Antibody variants against the bacterial thiamine biosynthesis protein ThiS

This site on ThiS poses a problem of mixed chemistry: acidic and basic side chains share the surface with nonpolar groups and exposed backbone. A binder has to cover the nonpolar parts while compensating any polar group it removes from water.

Target sequence: MTVWLNSEQKQLEDPTCLAEALARWQPPGEGFAIAINDVFVPRANYAATQLRDGDQIELLVPMQGG

Starting antibody Fv: VH: QVQLVQSGAEVKKPGSSVKVSCKASGYTFSIFYLHWVRQAPGQGLEWMGEIFPKYGGADYNQRFKGRVTITADESTSTAYMELSSLRSEDTAVYYCARDGYDGSGTFAIWGQGTLVTVSS VL: DIVMTQTPLSLSVTPGQPASISCRSSQSLEGSYLANSLHWYLQKPGQSPQLLIYEISNRFSGVPDRFSGSGSGTDFTLKISRVEAEDVGVYYCMQGSPYSDTFGQGTKLEIK

Backbone model:
């Protein structure tokens, strides 16, 4: 299946949950937030959230201010 | 400076509720997780829950599920923790803490703490 | 839930001597994107906790190099190479799981 991570196209096996995708992608740090199709996903739900073809995944990484 | 300033100490009776505030300054409030942690007298730290203010999504330690409500007001950069059905064992210092230093998921910034005393 | 167990719960150290604090998790912290989610905090008397070590071994800004962290899997260690009077307080390990954060029960460090 195909999903989008911050406008970058990603290929995943079907099925893949959000937690498995994050383990593969290894985003920086642990303080990031996820929204899928503009709907926030609580961190407690990552393993229970099944990804679907065409999902628009937004990863919000808080950055130390400069 | 990044800062978390909490509301003042409270004395409550069993069965009542308490609402503690945590006002943030010096950073973009909406895009960092904010956590609540408590510490009973002479005891260790206990995580209560978290909120992501931009979306208002909160998660709770299951030990508190049903008694704790965490909210955030982006217009005032203030988070709130409300604990209901208070018992004497809820006597503790309640801290807010910001997650996400450099994306690490650590608690680098802490509020000063709020003592809540529950006594009959 | 992951249980974090600290040993010892209390130690008394002569100034200038080393100290070592152990933290053991009930489950391995390896094998997920959270494998490095082990942190150390110090709570000095009358103060809020402060971050010392993040992601197992990284010293937080301003933390002296006499503090070091190590470990993997289920076993983690905080070491203080030469204890100073300002190091007095309670040390906590914490793991940052996406389901809940979990603290160890704390280790009180005192000066003889």
């Amino acid at each position: 299946m195909t999903v989008w991570l911050n406008s970058e196209q990603k290929q995943l096996e079907d099925p893949t949950c959000l937690a498995e995708a994050l383990a593969r992608w290894q985003p920086p740090g642990e303080g990031f937030a996820i929204a899928i199709n503009d709907v926030f996903v609580p961190r407690a739900n990552y393993a229970a959230t099944q990804l679907r073809d065409g999902d628009q995944i937004e990863l919000l990484v808080p950055m130390q201010g400069g | 400076q990044v800062q978390l300033v909490q509301s003042g100490a409270e004395v409550k009776k069993p069965g009542s509720s308490v609402k503690v505030s945590c006002k943030a300054s010096g950073y973009t409030f909406s895009i960092f997780y904010l956590h609540w942690v408590r510490q009973a007298p002479g005891q260790g730290l206990e995580w209560m829950g978290e909120i992501f203010p931009k979306y208002g999504g909160a998660d709770y330690n299951q030990r508190f599920k049903g008694r704790v409500t965490i909210t955030a007001d982006e217009s005032t950069s203030t988070a709130y923790m409300e604990l209901s059905s208070l018992r004497s064992e809820d006597t503790a210092v309640y801290y807010c803490a910001r997650d996400g230093y450099d994306g690490s998921g650590t608690f680098a910034i802490w509020g000063q703490g709020t003592l809540v005393t529950v006594s009959s | 839930d992951i249980v974090m167990t600290q040993t010892p719960l209390s130690l008394s150290v002569t100034p200038g001597q080393p100290a070592s604090i152990s933290c053991r998790s009930s489950q391995s912290l390896e094998g997920s994107y959270l494998a490095n989610s082990l942190h150390w905090y110090l709570q000095k008397p009358g103060q809020s906790p402060q971050l010392l070590i993040y992601e197992i071994s990284n010293r937080f800004s301003g933390v002296p190099d006499r503090f070091s962290g190590s470990g993997s899997g289920t076993d983690f260690t905080l070491k203080i190479s030469r204890v100073e009077a300002e190091d007095v307080g309670v040390y906590y390990c914490m793991q940052g799981s996406p389901y809940s954060d979990t603290f160890g029960q704390g280790t009180k460090l005192e000066i003889k």

Every structure here is modelled, and every effect rests on a computed assessment of the interface, not on measurement. Antibody residues are marked VH or VL and numbered sequentially along each chain; unmarked residues belong to ThiS. Each design is made from, and compared with, the best so far, called the incumbent.

1. What does VL G96→I do in CDR-L3? It underperforms in silico. The glycine has no steady target contact, and the isoleucine variant cannot be placed reliably on ThiS, so contacts offer no explanation.

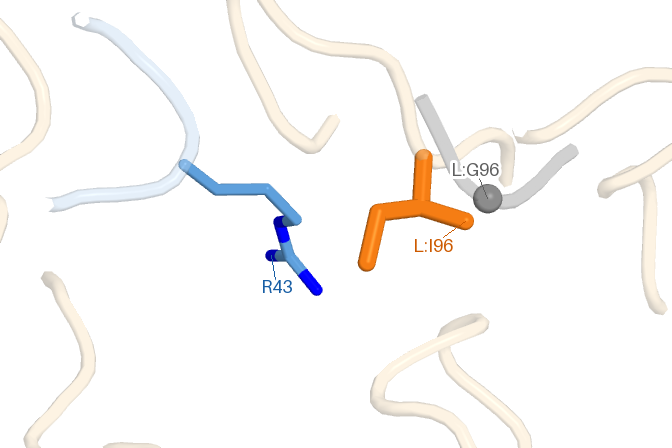
VL G96→I is shown near R43, with the old residue gray, the new one orange and the target blue. Only one of the repeated predictions is pictured each time, with dashes for its possible hydrogen bonds; the text follows the consensus of the predictions, so the two can differ.

2. How does VL S37→L fare in CDR-L1? Predicted binding is weaker. Serine hydrogen-bonds to E30, and leucine leaves the binding geometry uncertain. A hydrocarbon is probably a poor substitute for a hydroxyl beside this carboxylate.

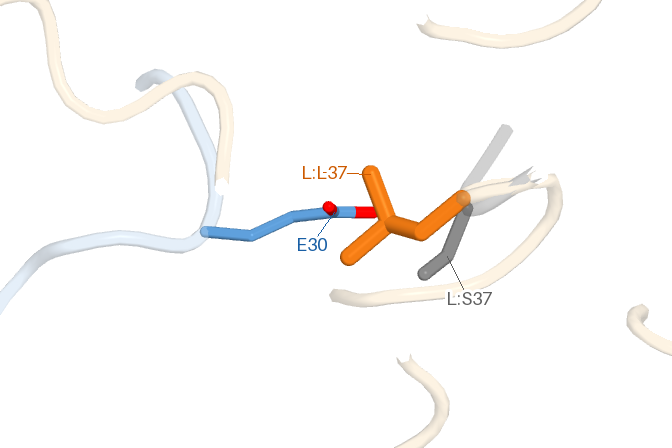
VL S37→L appears beside E30, with the variant laid onto the earlier design's pose.

3. What follows from VH Y33→F + VH T106→A? The pair outperforms by a wide margin in silico and becomes the incumbent. In CDR-H1, phenylalanine keeps tyrosine's packing against A33 and F40 but leaves R43, which gains a salt bridge to VL D101 and a hydrogen bond to the VL S97 backbone. In CDR-H3, alanine grazes E30, where threonine had no steady contact. Removing the ring hydroxyl may free R43 for better partners, though neither replacement is tested alone.

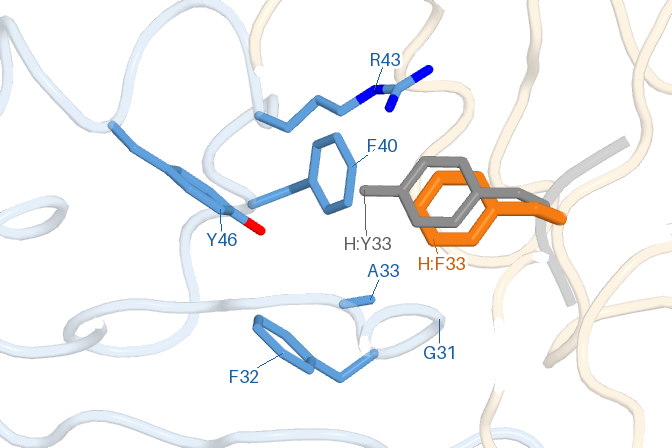
VH Y33→F is shown with target residues including A33, F40 and R43.

4. What is the effect of VL Y33→L in CDR-L1? It is predicted to be severely damaging. Tyrosine rests against the target's L22, F32 and Y46, whereas leucine yields no dependable arrangement of the complex. This patch seems to need a broad ring as well as nonpolar character.

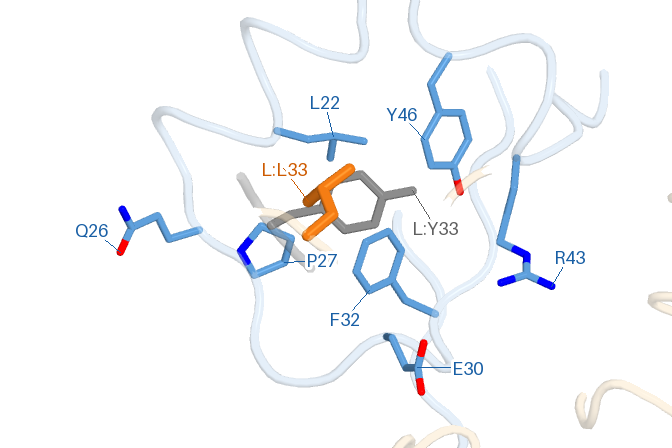
VL Y33→L is shown with target residues including L22, F32 and Y46.

5. How does VL G96→I behave in the present incumbent? Predicted binding is stronger, and the replacement is kept. Glycine only brushed R43; isoleucine packs against E30, as VL Y33 now does too. Since the same replacement underperformed in design 1, its value apparently depends on the two VH replacements, which may make room for it.

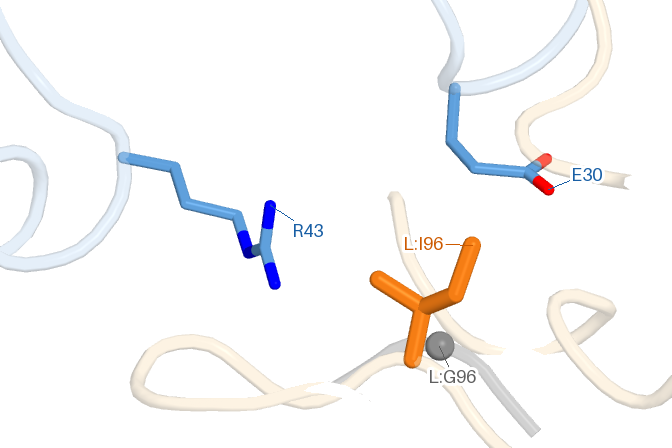
VL G96→I appears with E30 and R43.

6. What about the neighboring replacement VL S97→G? It is predicted to be advantageous and joins the incumbent. Both residues hydrogen-bond to R43 through the backbone, so the contacts do not explain the gain. Glycine may let CDR-L3 make that bond with less strain.

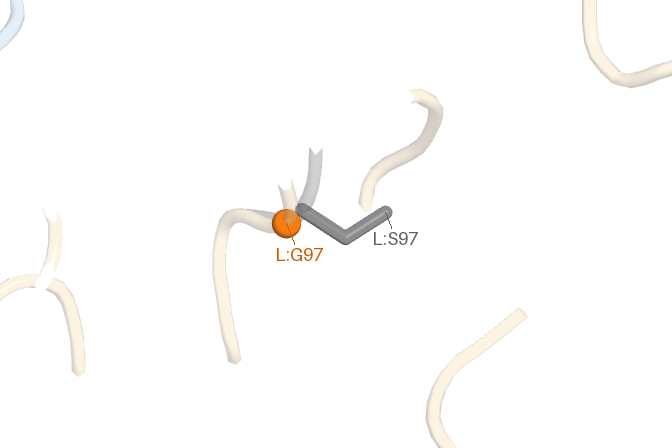
VL S97→G is shown with no target residue close enough to draw.

7. How does VH Y55→V + VL G31→Y compare? It underperforms badly in silico. In CDR-H2, tyrosine spanned A35 and F40, but valine reaches only F40, and VH F52 shifts from F40 to L60. The new CDR-L1 tyrosine finds no steady partner where glycine skimmed A23, and VL Y33 loses the target's F32. Two nonpolar patches are disturbed, and either replacement could be responsible.

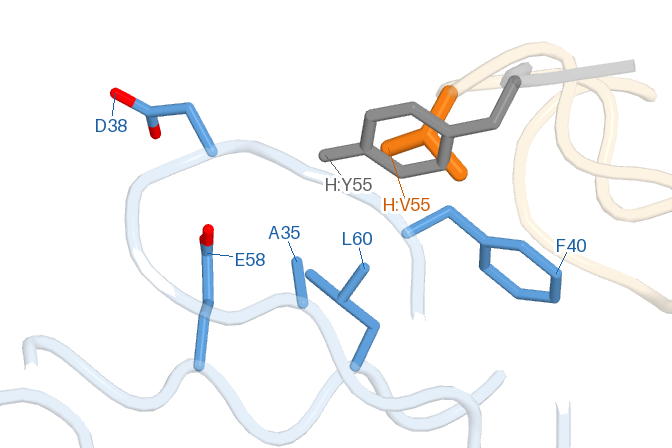
VH Y55→V is shown with target residues including A35, F40 and L60.

8. What does VH K54→Y do in CDR-H2? It is predicted to be tolerated, with no clear gain, so the incumbent stays. Lysine scarcely reaches L60 and tyrosine holds no steady contact, suggesting a peripheral position.

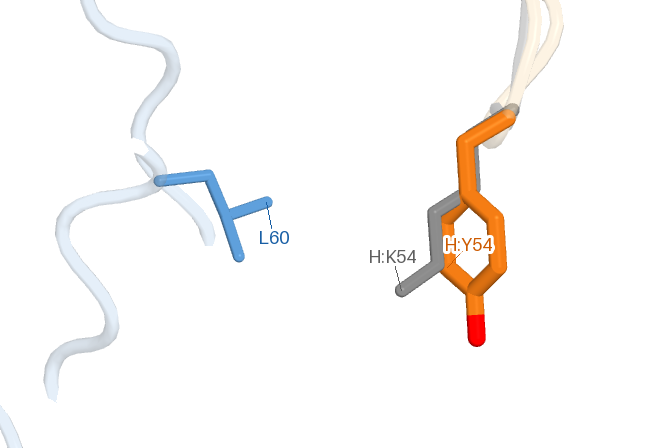
VH K54→Y appears near L60.

9. What comes of VH D59→G + VH R98→L? Predicted binding is weaker. The CDR-H2 aspartate lay against P42 and hydrogen-bonded to the R43 backbone, while the CDR-H3 arginine bonded to Q64. Neither successor holds a contact, and the bonds from VH G103 to E30 and G31 and from VL H39 to E30 also disappear. These polar losses probably matter, but the cost cannot be divided between the replacements.

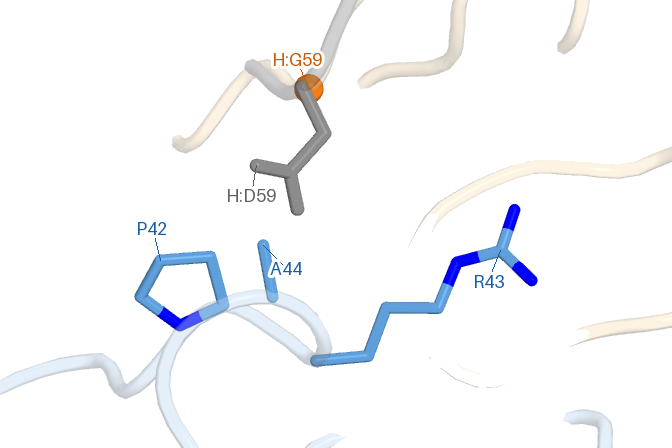
VH D59→G is shown with P42, R43 and A44.

10. And VH R98→W on its own? This design underperforms in silico. Tryptophan lies against Q64 instead of hydrogen-bonding to it. Q64 gains bonds to the VH G26 and VH G100 backbones, but E30 loses VH G105, VL H39 and VL I96, apparently an unfavorable exchange.

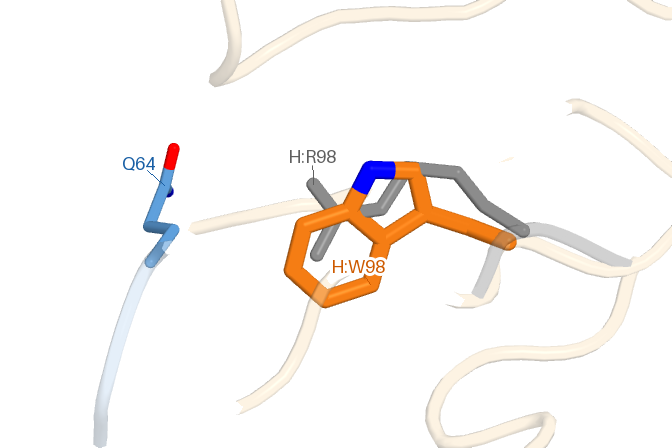
VH R98→W appears beside Q64.

11. What happens with VH G103→K + VL S32→K? Predicted binding is much weaker. The CDR-H3 glycine paired its backbone with those of E30 and G31, whereas lysine leans on V61. In CDR-L1, a backbone hydrogen bond to Q26 gives way to simple packing. Long side chains may suit these close backbone approaches poorly, though their effects are not separated.

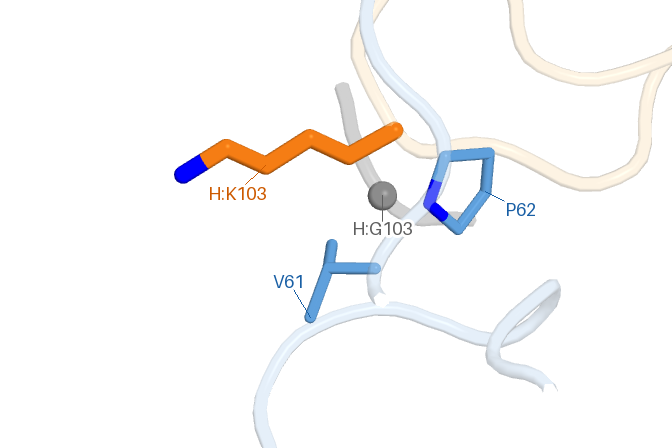
VH G103→K is shown with V61 and P62.

12. How does VL Y33→Q fare? It underperforms sharply in silico. Glutamine retains the target's F32 but loses L22 and Y46. With both leucine and glutamine falling far short, the aromatic ring's breadth is the likely requirement.

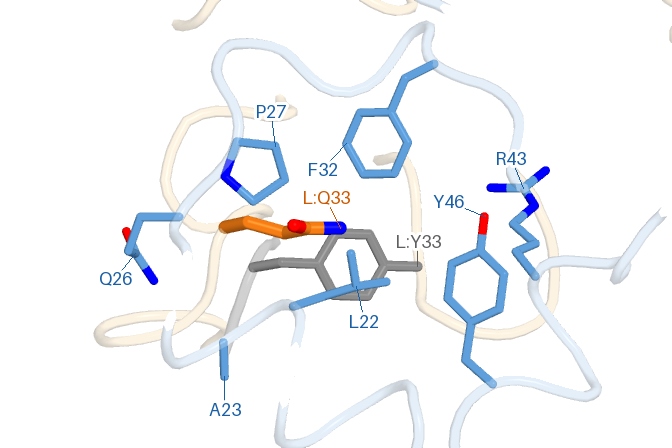
VL Y33→Q appears with target residues including L22, F32 and Y46.

13. What is the result of VH G57→I + VL D101→W? The combination is predicted to be highly damaging. The CDR-H2 glycine sat at the edge of F40, and the CDR-L3 aspartate formed a salt bridge with R43; the variant has no trustworthy placement. Lost charge pairing, added bulk or both could be responsible.

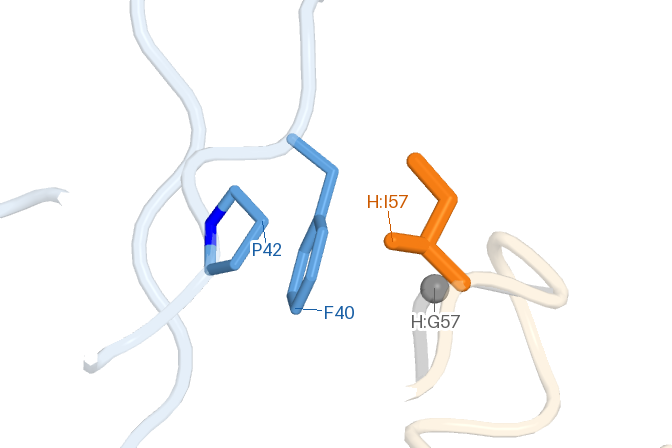
VH G57→I is shown with F40 and P42.

14. What does VH S104→D do in CDR-H3? Predicted binding is weaker. Serine lightly contacts E30 and G31, and aspartate also skims G29, but the VH G105 backbone loses its bond to E30. A negative charge near E30 may unsettle the loop, outweighing new packing elsewhere against G31, P62 and M63.

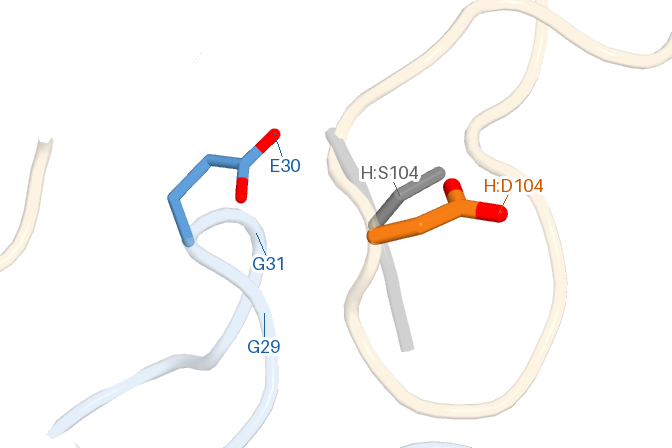
VH S104→D appears beside G29, E30 and G31.

15. Where does VH F33→L + VH S104→T stand? It underperforms the incumbent in silico. Leucine meets G31 instead of A33 and F40, threonine makes only glancing contacts as serine did, and VL H39 loses its bond to E30. The missing ring is a plausible cause, but threonine may contribute.

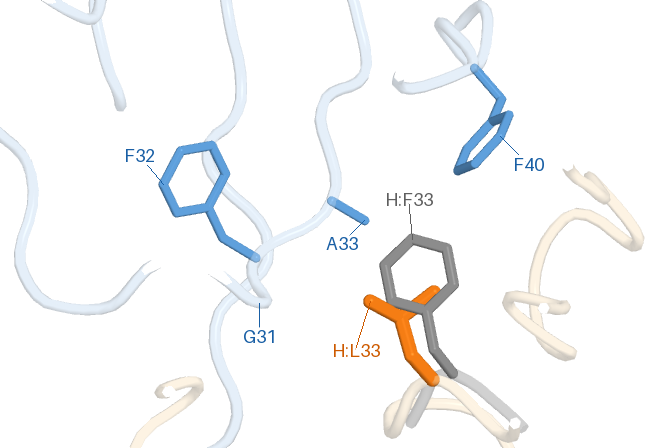
VH F33→L is shown with the target's G31, F32, A33 and F40.

16. What about VL L38→V in CDR-L1? Predicted binding is essentially unchanged, and the incumbent remains. Neither residue steadily contacts ThiS, which probably explains the tolerance.

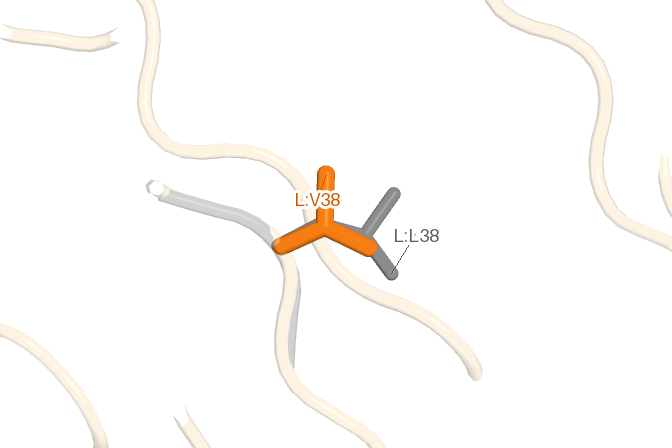
VL L38→V is shown with no target residue in drawing range.

17. How does VL G97→D compare? It is predicted to be damaging. The backbone bond to R43 survives and CDR-L3 adds bonds to R43 and A44, but VH D59 loses its bond to the R43 backbone. Glycine outperforms both serine and aspartate here, suggesting that backbone freedom matters more than a side chain.

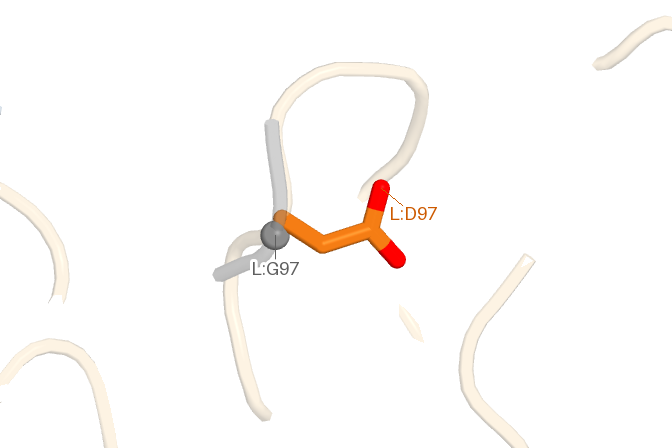
VL G97→D appears with no target residue near enough to draw.

The best overall is design 6, which carries VH Y33→F + VH T106→A + VL G96→I + VL S97→G. It far outperforms the starting antibody in silico, and its interface is predicted with confidence.

Final sequence: VH: QVQLVQSGAEVKKPGSSVKVSCKASGYTFSIFFLHWVRQAPGQGLEWMGEIFPKYGGADYNQRFKGRVTITADESTSTAYMELSSLRSEDTAVYYCARDGYDGSGAFAIWGQGTLVTVSS VL: DIVMTQTPLSLSVTPGQPASISCRSSQSLEGSYLANSLHWYLQKPGQSPQLLIYEISNRFSGVPDRFSGSGSGTDFTLKISRVEAEDVGVYYCMQIGPYSDTFGQGTKLEIK

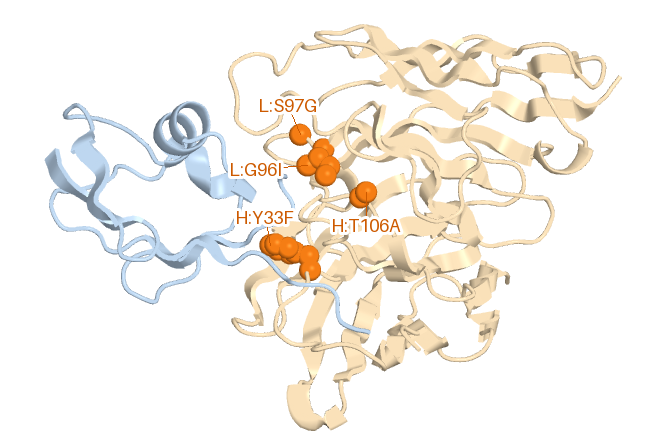
The whole final complex shows ThiS in pale blue and the antibody in pale orange, with side chains that differ from the start as orange spheres.

The predictions favor aromatic rings on two nonpolar patches. The clearest case is VL Y33 against the target's L22, F32 and Y46. VH F33, VH F52 and VH Y55 cover A33, A35 and F40, although support there comes from contacts and paired replacements.

They also favor polar partners for the charged residues. R43 takes salt bridges from VH E50 and VL D101, a bond to its backbone from VH D59, and another hydrogen bond from flexible VL G97. E30 takes hydrogen bonds from VL H39 and the backbones of VH G103 and VH G105, with small, polar VL S37 nearby. Nonpolar VL I96 helps there in the presence of the two VH replacements, and arginine remains preferred at VH 98, beside Q64.

The predictions disfavor removing those rings, giving up the partners of R43, or adding bulk or charge at VH 103 and VH 104. Peripheral VH 54 and VL 38 tolerate the replacements tried but offer no predicted gain.